Client: How can an antibody cover an exposed patch of methionines and other hydrophobic side chains while satisfying the glutamines and charged residues around it? That is the problem at this site on Stage 0 sporulation protein A homolog.

Target: MSIRILIVDDATFMRMMIKNIVTKLGYEVVGEAENGKQAAELYSELKPDLVTMDITMPEMDGIEGVKAIKRIDPNAKIVMCSAMGQQSMVMEAIQSGAMDFIVKPFKQDRIAQAIERVMNR

Starting antibody Fv: VH: QVQLQQSGPRLVRPSQTLSLTCAISGDSVSSTSATWSWIRQSPSRGLEWLGRTYYRSSWRNDYAVSVKSRITVNPDTSRNQFTLQLNSVTPEDTALYYCARKDENEFEFGLDYWGQGTLVTVSS VL: QSALTQPASVSGSPGQSITISCTGTSSDGRILIILTWYQQHPDKAPKVLLYYPGDRASGVSSRFSGSKSGNTASLTISGLQAEDQADYHCSSYLNGHTLVFGGGTKLTVL

Structure prediction before any mutation:
Amino acid sequence: MSIRILIVDDATFMRMMIKNIVTKLGYEVVGEAENGKQAAELYSELKPDLVTMDITMPEMDGIEGVKAIKRIDPNAKIVMCSAMGQQSMVMEAIQSGAMDFIVKPFKQDRIAQAIERVMNR
Amino acid sequence: QVQLQQSGPRLVRPSQTLSLTCAISGDSVSSTSATWSWIRQSPSRGLEWLGRTYYRSSWRNDYAVSVKSRITVNPDTSRNQFTLQLNSVTPEDTALYYCARKDENEFEFGLDYWGQGTLVTVSS
Amino acid sequence: QSALTQPASVSGSPGQSITISCTGTSSDGRILIILTWYQQHPDKAPKVLLYYPGDRASGVSSRFSGSKSGNTASLTISGLQAEDQADYHCSSYLNGHTLVFGGGTKLTVL
Repeated sequence: MSIRILIVDDATFMRMMIKNIVTKLGYEVVGEAENGKQAAELYSELKPDLVTMDITMPEMDGIEGVKAIKRIDPNAKIVMCSAMGQQSMVMEAIQSGAMDFIVKPFKQDRIAQAIERVMNR
Repeated sequence: QVQLQQSGPRLVRPSQTLSLTCAISGDSVSSTSATWSWIRQSPSRGLEWLGRTYYRSSWRNDYAVSVKSRITVNPDTSRNQFTLQLNSVTPEDTALYYCARKDENEFEFGLDYWGQGTLVTVSS
Repeated sequence: QSALTQPASVSGSPGQSITISCTGTSSDGRILIILTWYQQHPDKAPKVLLYYPGDRASGVSSRFSGSKSGNTASLTISGLQAEDQADYHCSSYLNGHTLVFGGGTKLTVL
């Protein structure tokens, strides 16, 4: 069965890049969200195997998105997407329940390794 | 190249204050991408992080719970250094003390530059 | 007990591969996500070997590699050399900013 991924980022270009990479790796993108609130709503509806979650987003950021999804599903598998200079926010997201992170600009091998580590835990 | 040079007394009496200084070259103590820590090492407890100082819009500190009531870590921007003060010391504070830098620009979560170490003995 | 547990000692012969473990005390393994490995020779400060996710620090031999599975991270040294005889420490963070170290592992090269 293909791993079903929800992609969360407020930037359309970033979602497209992640989608292209994960699709090339053989995974299925089941939804896209633009903030943490929408991500939590779609998580409940779609029940994805994995969420990729950007940190900085309007309305509800990625850290609050992690908390919201973990309240819905304590076993949710969430990988943060981070830019340089966001080390402290990554540490906070991990404390809140995120299970790994990837760094912009995206590299296919790093995304593949992060997904594999989280899914094979 | 970043270098950290430690100084301070090596013998301190019980109940006194342990004071150490870490001078920085090749970087600034006020760097918005770095944090500056004190760590100690003893045979019984191994490596133990004590606290840090760093500048992010304002000066900030984080201290280990075990020493929080006794420790102060202060920057000195005019001399480009930072200091450790540990009050009310006991023989259990005898250890090899290090200062160290963490660079927060990349996802390098480790302490990349360390001082040379100062063995501080607390005894009467 | 430390939040990170290491064996007190390991040994190996030149040319062998050895593995040093670092086990988190939390049940979900999240403490290991941002783990760092240090090498410390006698009378020297610790030096970073591996950053997350197992990236080698500048100048570190490809003989050093890291992995994790479940609640255990592993440092593997292949082609063991006499110069590898040292103490090895793992570290991570608690509560977002409290740095913690494992108890350290003494590696003896026989």

Consultant: We can compare each variant with the incumbent, the best design so far, and carry a substitution forward only if it ranks better. All structures and outcomes come from computation, not from experiment. Numbering runs sequentially along each chain.

Client: What does light-chain p.Arg30Asp do in CDR-L1?

Consultant: It ranks far worse. Arginine hydrogen-bonds to the backbone of target Ile94 and Gln95 and rests against Gly97, whereas the aspartate variant has no reliable pose. A short, negative side chain probably cannot replace a long donor at this helix end.

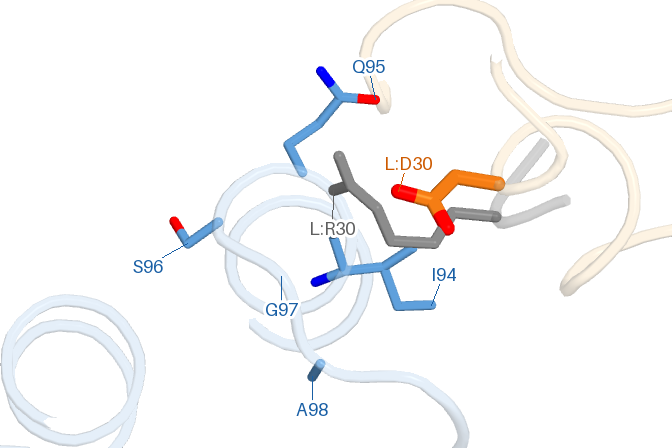
Light-chain p.Arg30Asp beside target Ile94 to Ala98, with the old side chain gray, the new one orange and target residues blue. Here and below, any dashes link polar atoms that lie close in one sampled model; a bond that most other predictions lack is treated as absent in the text.

Client: And light-chain p.Asn95Ser, in CDR-L3?

Consultant: The ranking is essentially unchanged. Both side chains only graze target Gln95. New contacts elsewhere, including light-chain His97 against target Ser88, bring no net benefit.

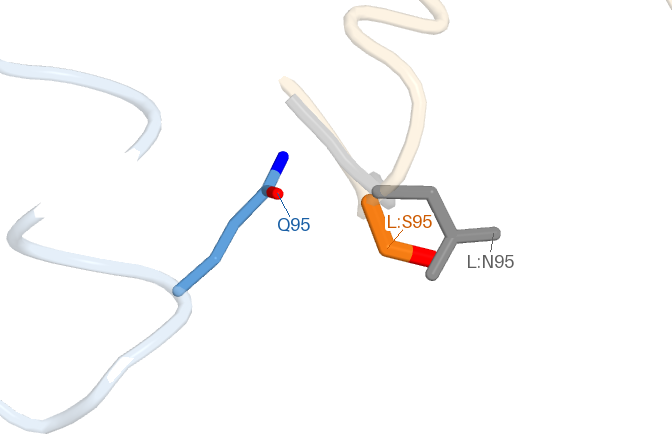
Light-chain p.Asn95Ser beside target Gln95.

Client: What about heavy-chain p.Asn105Met, in CDR-H3?

Consultant: It ranks about the same. Asparagine skims target Met84 and Gly85, and methionine adds only a brush with Gln87, so it probably buries little hydrophobic surface.

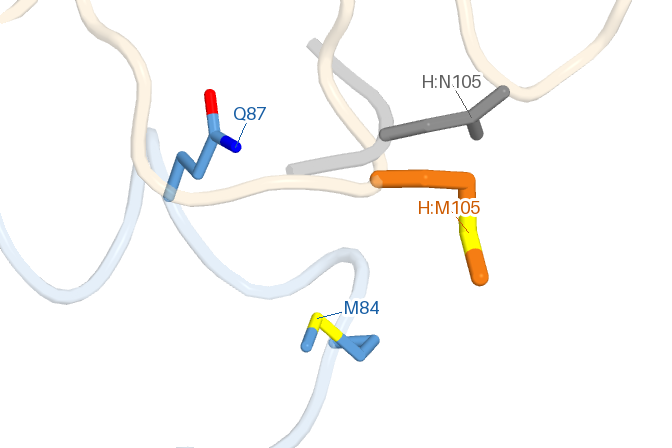
Heavy-chain p.Asn105Met near target Met84 and Gln87.

Client: How does light-chain p.Asp55Gln fare in CDR-L2?

Consultant: It is predicted to bind far more weakly. Aspartate forms a salt bridge with target Arg110; with neutral glutamine, the complex cannot be placed with confidence. The charge pairing appears important.

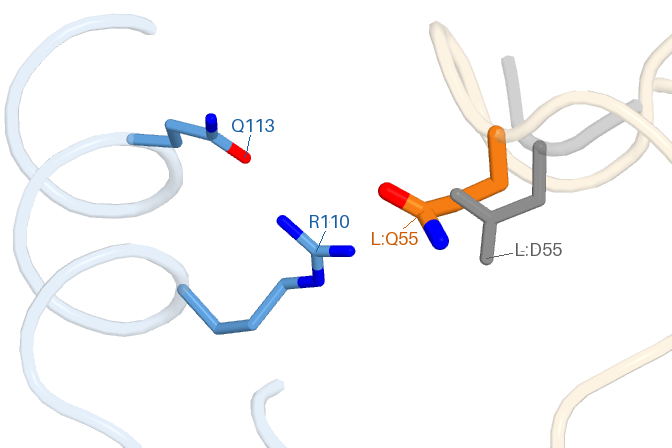
Light-chain p.Asp55Gln with target Arg110 and Gln113.

Client: What happens with heavy-chain p.Phe107Met, in CDR-H3?

Consultant: It ranks better and becomes the incumbent. Both residues meet target Val90, Phe101 and Val103, but methionine trades Ser82 and Ala83 for Met84, Gln86 and Gln87. Its flexible chain may follow the target loop better than a rigid ring.

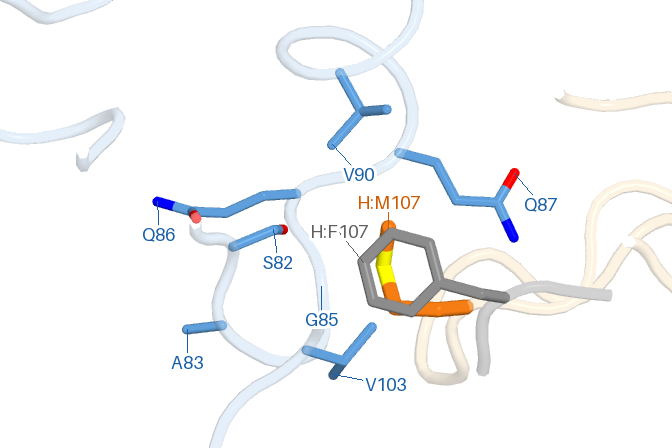
Heavy-chain p.Phe107Met among target Ser82, Ala83, Gln86, Gln87, Val90 and Val103.

Client: And heavy-chain p.Met107Ser?

Consultant: That is computed to be strongly unfavorable. Methionine spans the target loop and hydrophobic patch, while serine yields no dependable pose. It is probably too small and polar for this space.

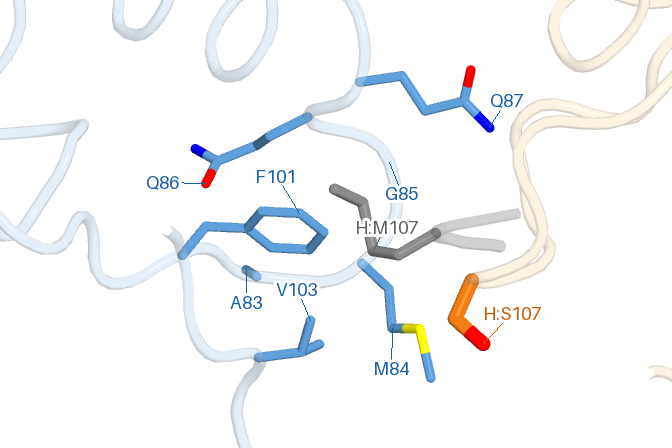
Heavy-chain p.Met107Ser, laid onto the earlier design's pose, near target Met84, Gln87, Phe101 and Val103.

Client: What about heavy-chain p.Met107Leu?

Consultant: It is predicted to bind worse, so methionine stays. Leucine keeps target Gln87, Phe101 and Val103 but loses Met84, Gln86 and Val90. Hydrophobicity alone seems insufficient, as the branched chain lacks methionine's reach.

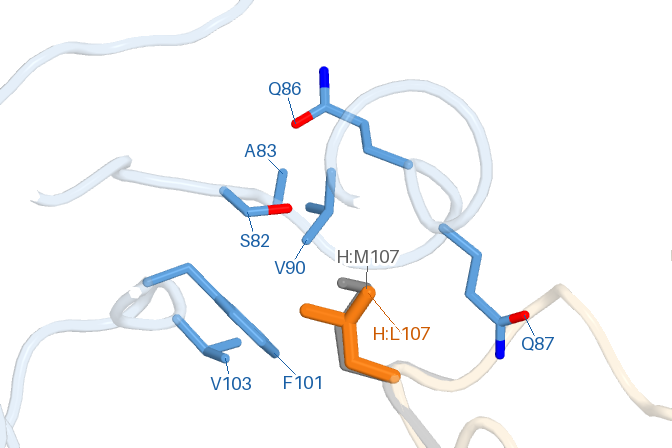
Heavy-chain p.Met107Leu among target Gln86, Gln87, Val90, Phe101 and Val103.

Client: Back in CDR-L1, what does light-chain p.Arg30Trp do?

Consultant: It ranks far worse. Tryptophan keeps contact with target Met99 and reaches Arg121, but gives up Gly97 and the hydrogen bonds to the Ile94 and Gln95 backbone. Together with the aspartate result, this suggests that the site favors arginine's long reach and multiple donors.

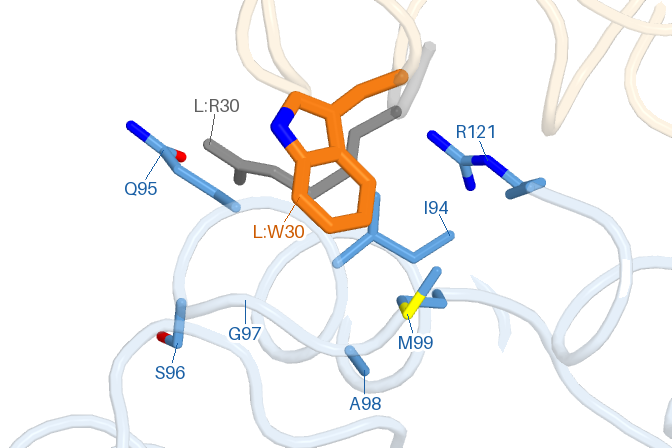
Light-chain p.Arg30Trp with target Ile94 to Met99 and Arg121.

Client: And light-chain p.Asp28Glu, in the same loop?

Consultant: Predicted binding hardly changes. The incumbent's aspartate lightly touches target Met99, while glutamate makes a backbone hydrogen bond with target Arg121. Aspartate makes that bond in the starting design too, so it does not require the longer side chain.

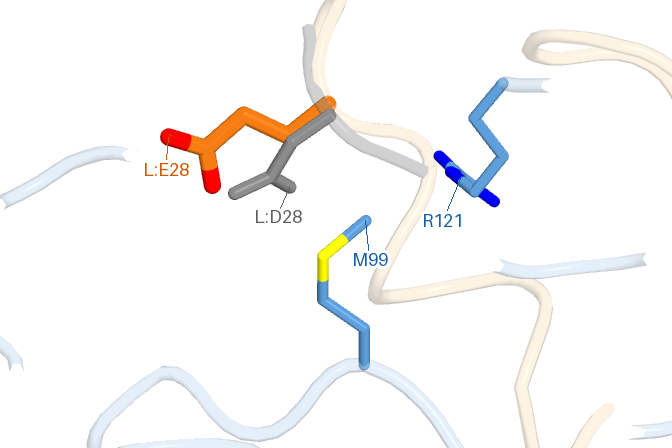
Light-chain p.Asp28Glu near target Met99 and Arg121.

Client: How about light-chain p.Tyr93Met, in CDR-L3?

Consultant: The variant is predicted to bind far worse. Tyrosine lies against target Met91, and methionine leaves the pose uncertain. Aromatic rings pair well with methionine sulfur, which may be what is lost.

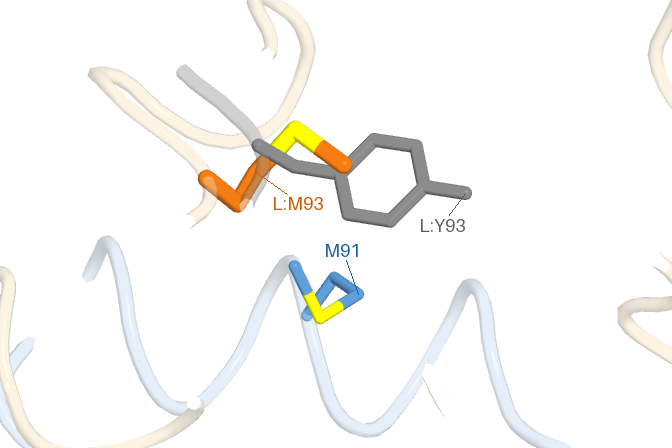
Light-chain p.Tyr93Met beside target Met91.

Client: And light-chain p.Tyr93Asn?

Consultant: This also ranks far worse. Without the ring against target Met91, there is again no trustworthy pose. Neither a flexible hydrophobe nor a small amide stands in for tyrosine, suggesting that its broad face matters.

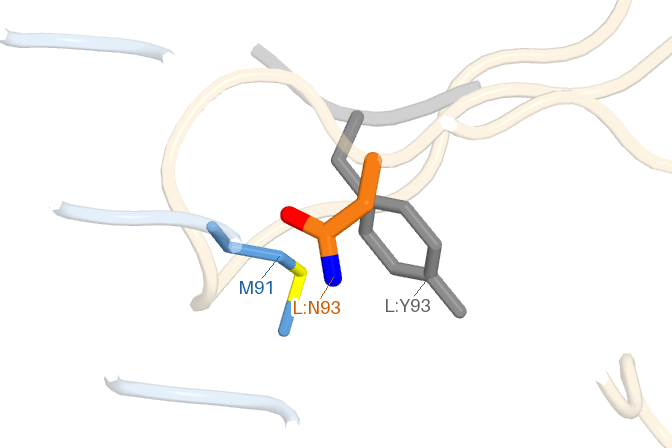
Light-chain p.Tyr93Asn, laid onto the earlier design's pose, beside target Met91.

Client: What does light-chain p.Gly96Ile do, further along CDR-L3?

Consultant: It is predicted to bind more tightly and is carried forward. Glycine scarcely reaches target Met91 and Gln95, whereas isoleucine sits against Met91 and Glu92. It plausibly covers helix surface that glycine leaves open.

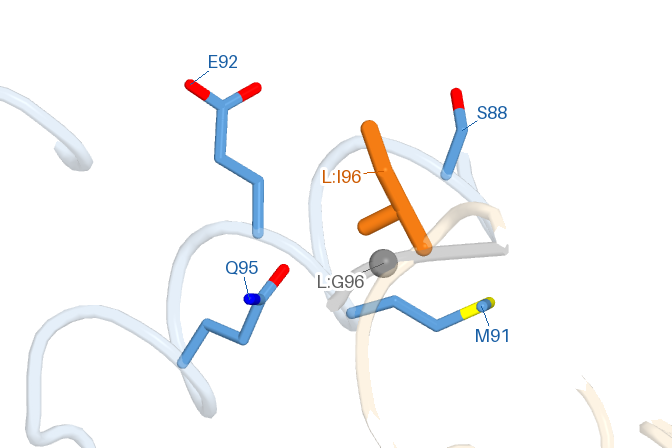
Light-chain p.Gly96Ile with target Ser88, Met91, Glu92 and Gln95.

Client: What about heavy-chain p.Glu106Thr, in CDR-H3?

Consultant: The substitution is computed to be favorable and joins the incumbent. Threonine keeps the backbone hydrogen bond with target Gln87 and drops glutamate's contact with Met84. These contacts do not explain the gain.

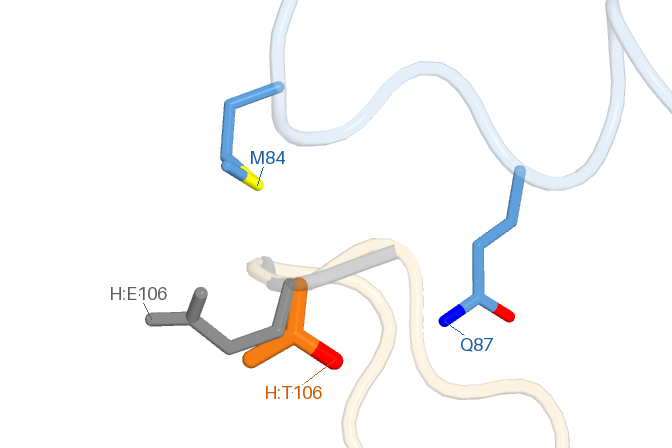
Heavy-chain p.Glu106Thr near target Met84 and Gln87.

Client: How does light-chain p.Ile96Arg compare?

Consultant: It ranks about level, so isoleucine stays. Arginine still meets target Met91 and forms a salt bridge with Glu92, but lacks the backbone hydrogen bond with Gln95 that isoleucine now makes. Gain and loss may cancel.

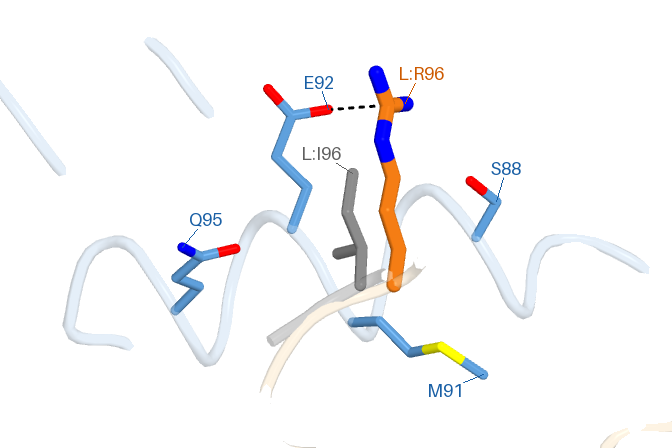
Light-chain p.Ile96Arg with target Ser88, Met91, Glu92 and Gln95.

Client: And light-chain p.Ile34Leu, in CDR-L1?

Consultant: The computed effect is neutral. Both isomers touch target Met91 and Phe101. Leucine adds target Ile94, and light-chain Tyr52 and Pro53 settle against target Asp100 and Arg117, respectively. Extra contacts need not improve a design.

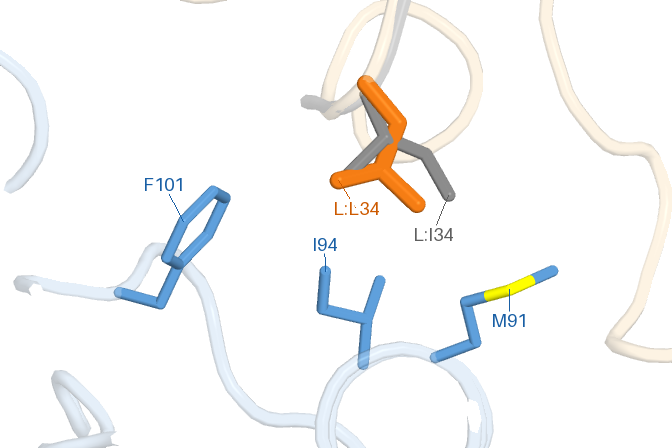
Light-chain p.Ile34Leu among target Met91, Ile94 and Phe101.

Client: What happens with heavy-chain p.Thr106Tyr?

Consultant: It is predicted to bind about equally well. Tyrosine preserves the backbone hydrogen bond with target Gln87 and adds contact with Met84, without evident benefit.

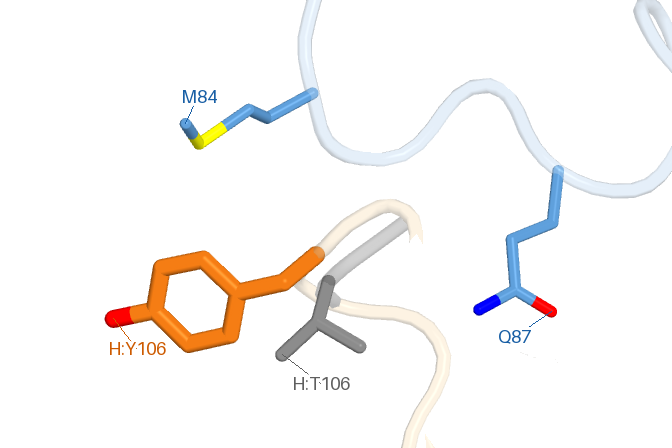
Heavy-chain p.Thr106Tyr near target Met84 and Gln87.

Client: And heavy-chain p.Thr106Leu?

Consultant: That ranks worse, so threonine remains. Like tyrosine, leucine keeps the backbone bond with target Gln87 and adds Met84, so the contacts leave the difference unexplained. Threonine and tyrosine share a hydroxyl that glutamate and leucine lack, which may suit this position.

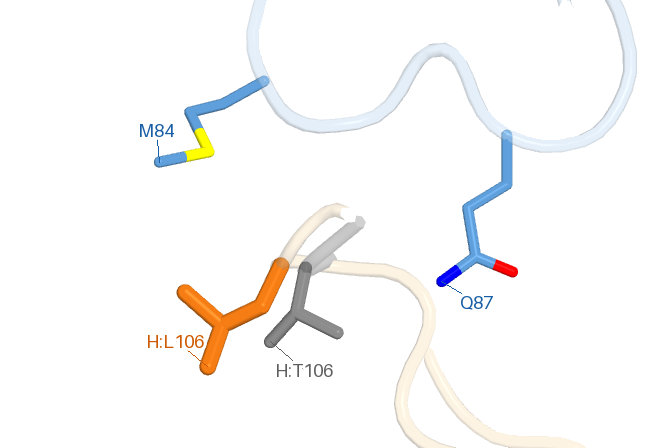
Heavy-chain p.Thr106Leu near target Met84 and Gln87.

Client: Which design ranks best overall?

Consultant: The one carrying heavy-chain p.Glu106Thr/p.Phe107Met and light-chain p.Gly96Ile. It ranks far better than the start, and its interface is predicted with confidence.

Final design: VH: QVQLQQSGPRLVRPSQTLSLTCAISGDSVSSTSATWSWIRQSPSRGLEWLGRTYYRSSWRNDYAVSVKSRITVNPDTSRNQFTLQLNSVTPEDTALYYCARKDENTMEFGLDYWGQGTLVTVSS VL: QSALTQPASVSGSPGQSITISCTGTSSDGRILIILTWYQQHPDKAPKVLLYYPGDRASGVSSRFSGSKSGNTASLTISGLQAEDQADYHCSSYLNIHTLVFGGGTKLTVL

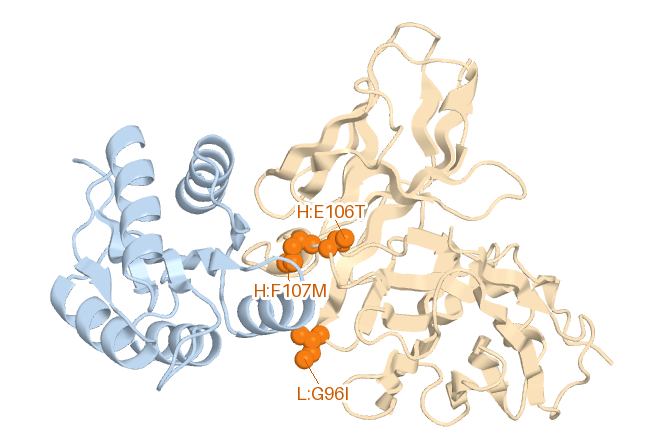
The whole final complex, with the target pale blue, the binder pale orange and side chains that differ from the start as orange spheres.

Client: So what does this target want from a binder?

Consultant: The predictions favor a closely fitted hydrophobic center. Flexible heavy-chain Met107 reaches from the target's Met84 loop to Val90, Phe101 and Val103. Target Met91 is surrounded by heavy-chain Phe109 and light-chain Ile34, Tyr93 and Ile96. Light-chain position 93 appears to need its ring, while 34 accepts isoleucine or leucine, and 96 takes a substantial side chain, either isoleucine or arginine.

Around that center, they favor specific polar partners: light-chain Arg30 donating to the target backbone at Ile94, and light-chain Asp55 pairing with target Arg110. In the model, light-chain Tyr52 also hydrogen-bonds to target Asp100 and Arg117, and CDR-H3 holds target Gln87 largely through backbone hydrogen bonds, with threonine or tyrosine preferred at heavy-chain 106.

They argue against replacing light-chain Arg30 or Tyr93, neutralizing light-chain Asp55, shortening heavy-chain Met107, or placing glutamate or leucine at heavy-chain 106.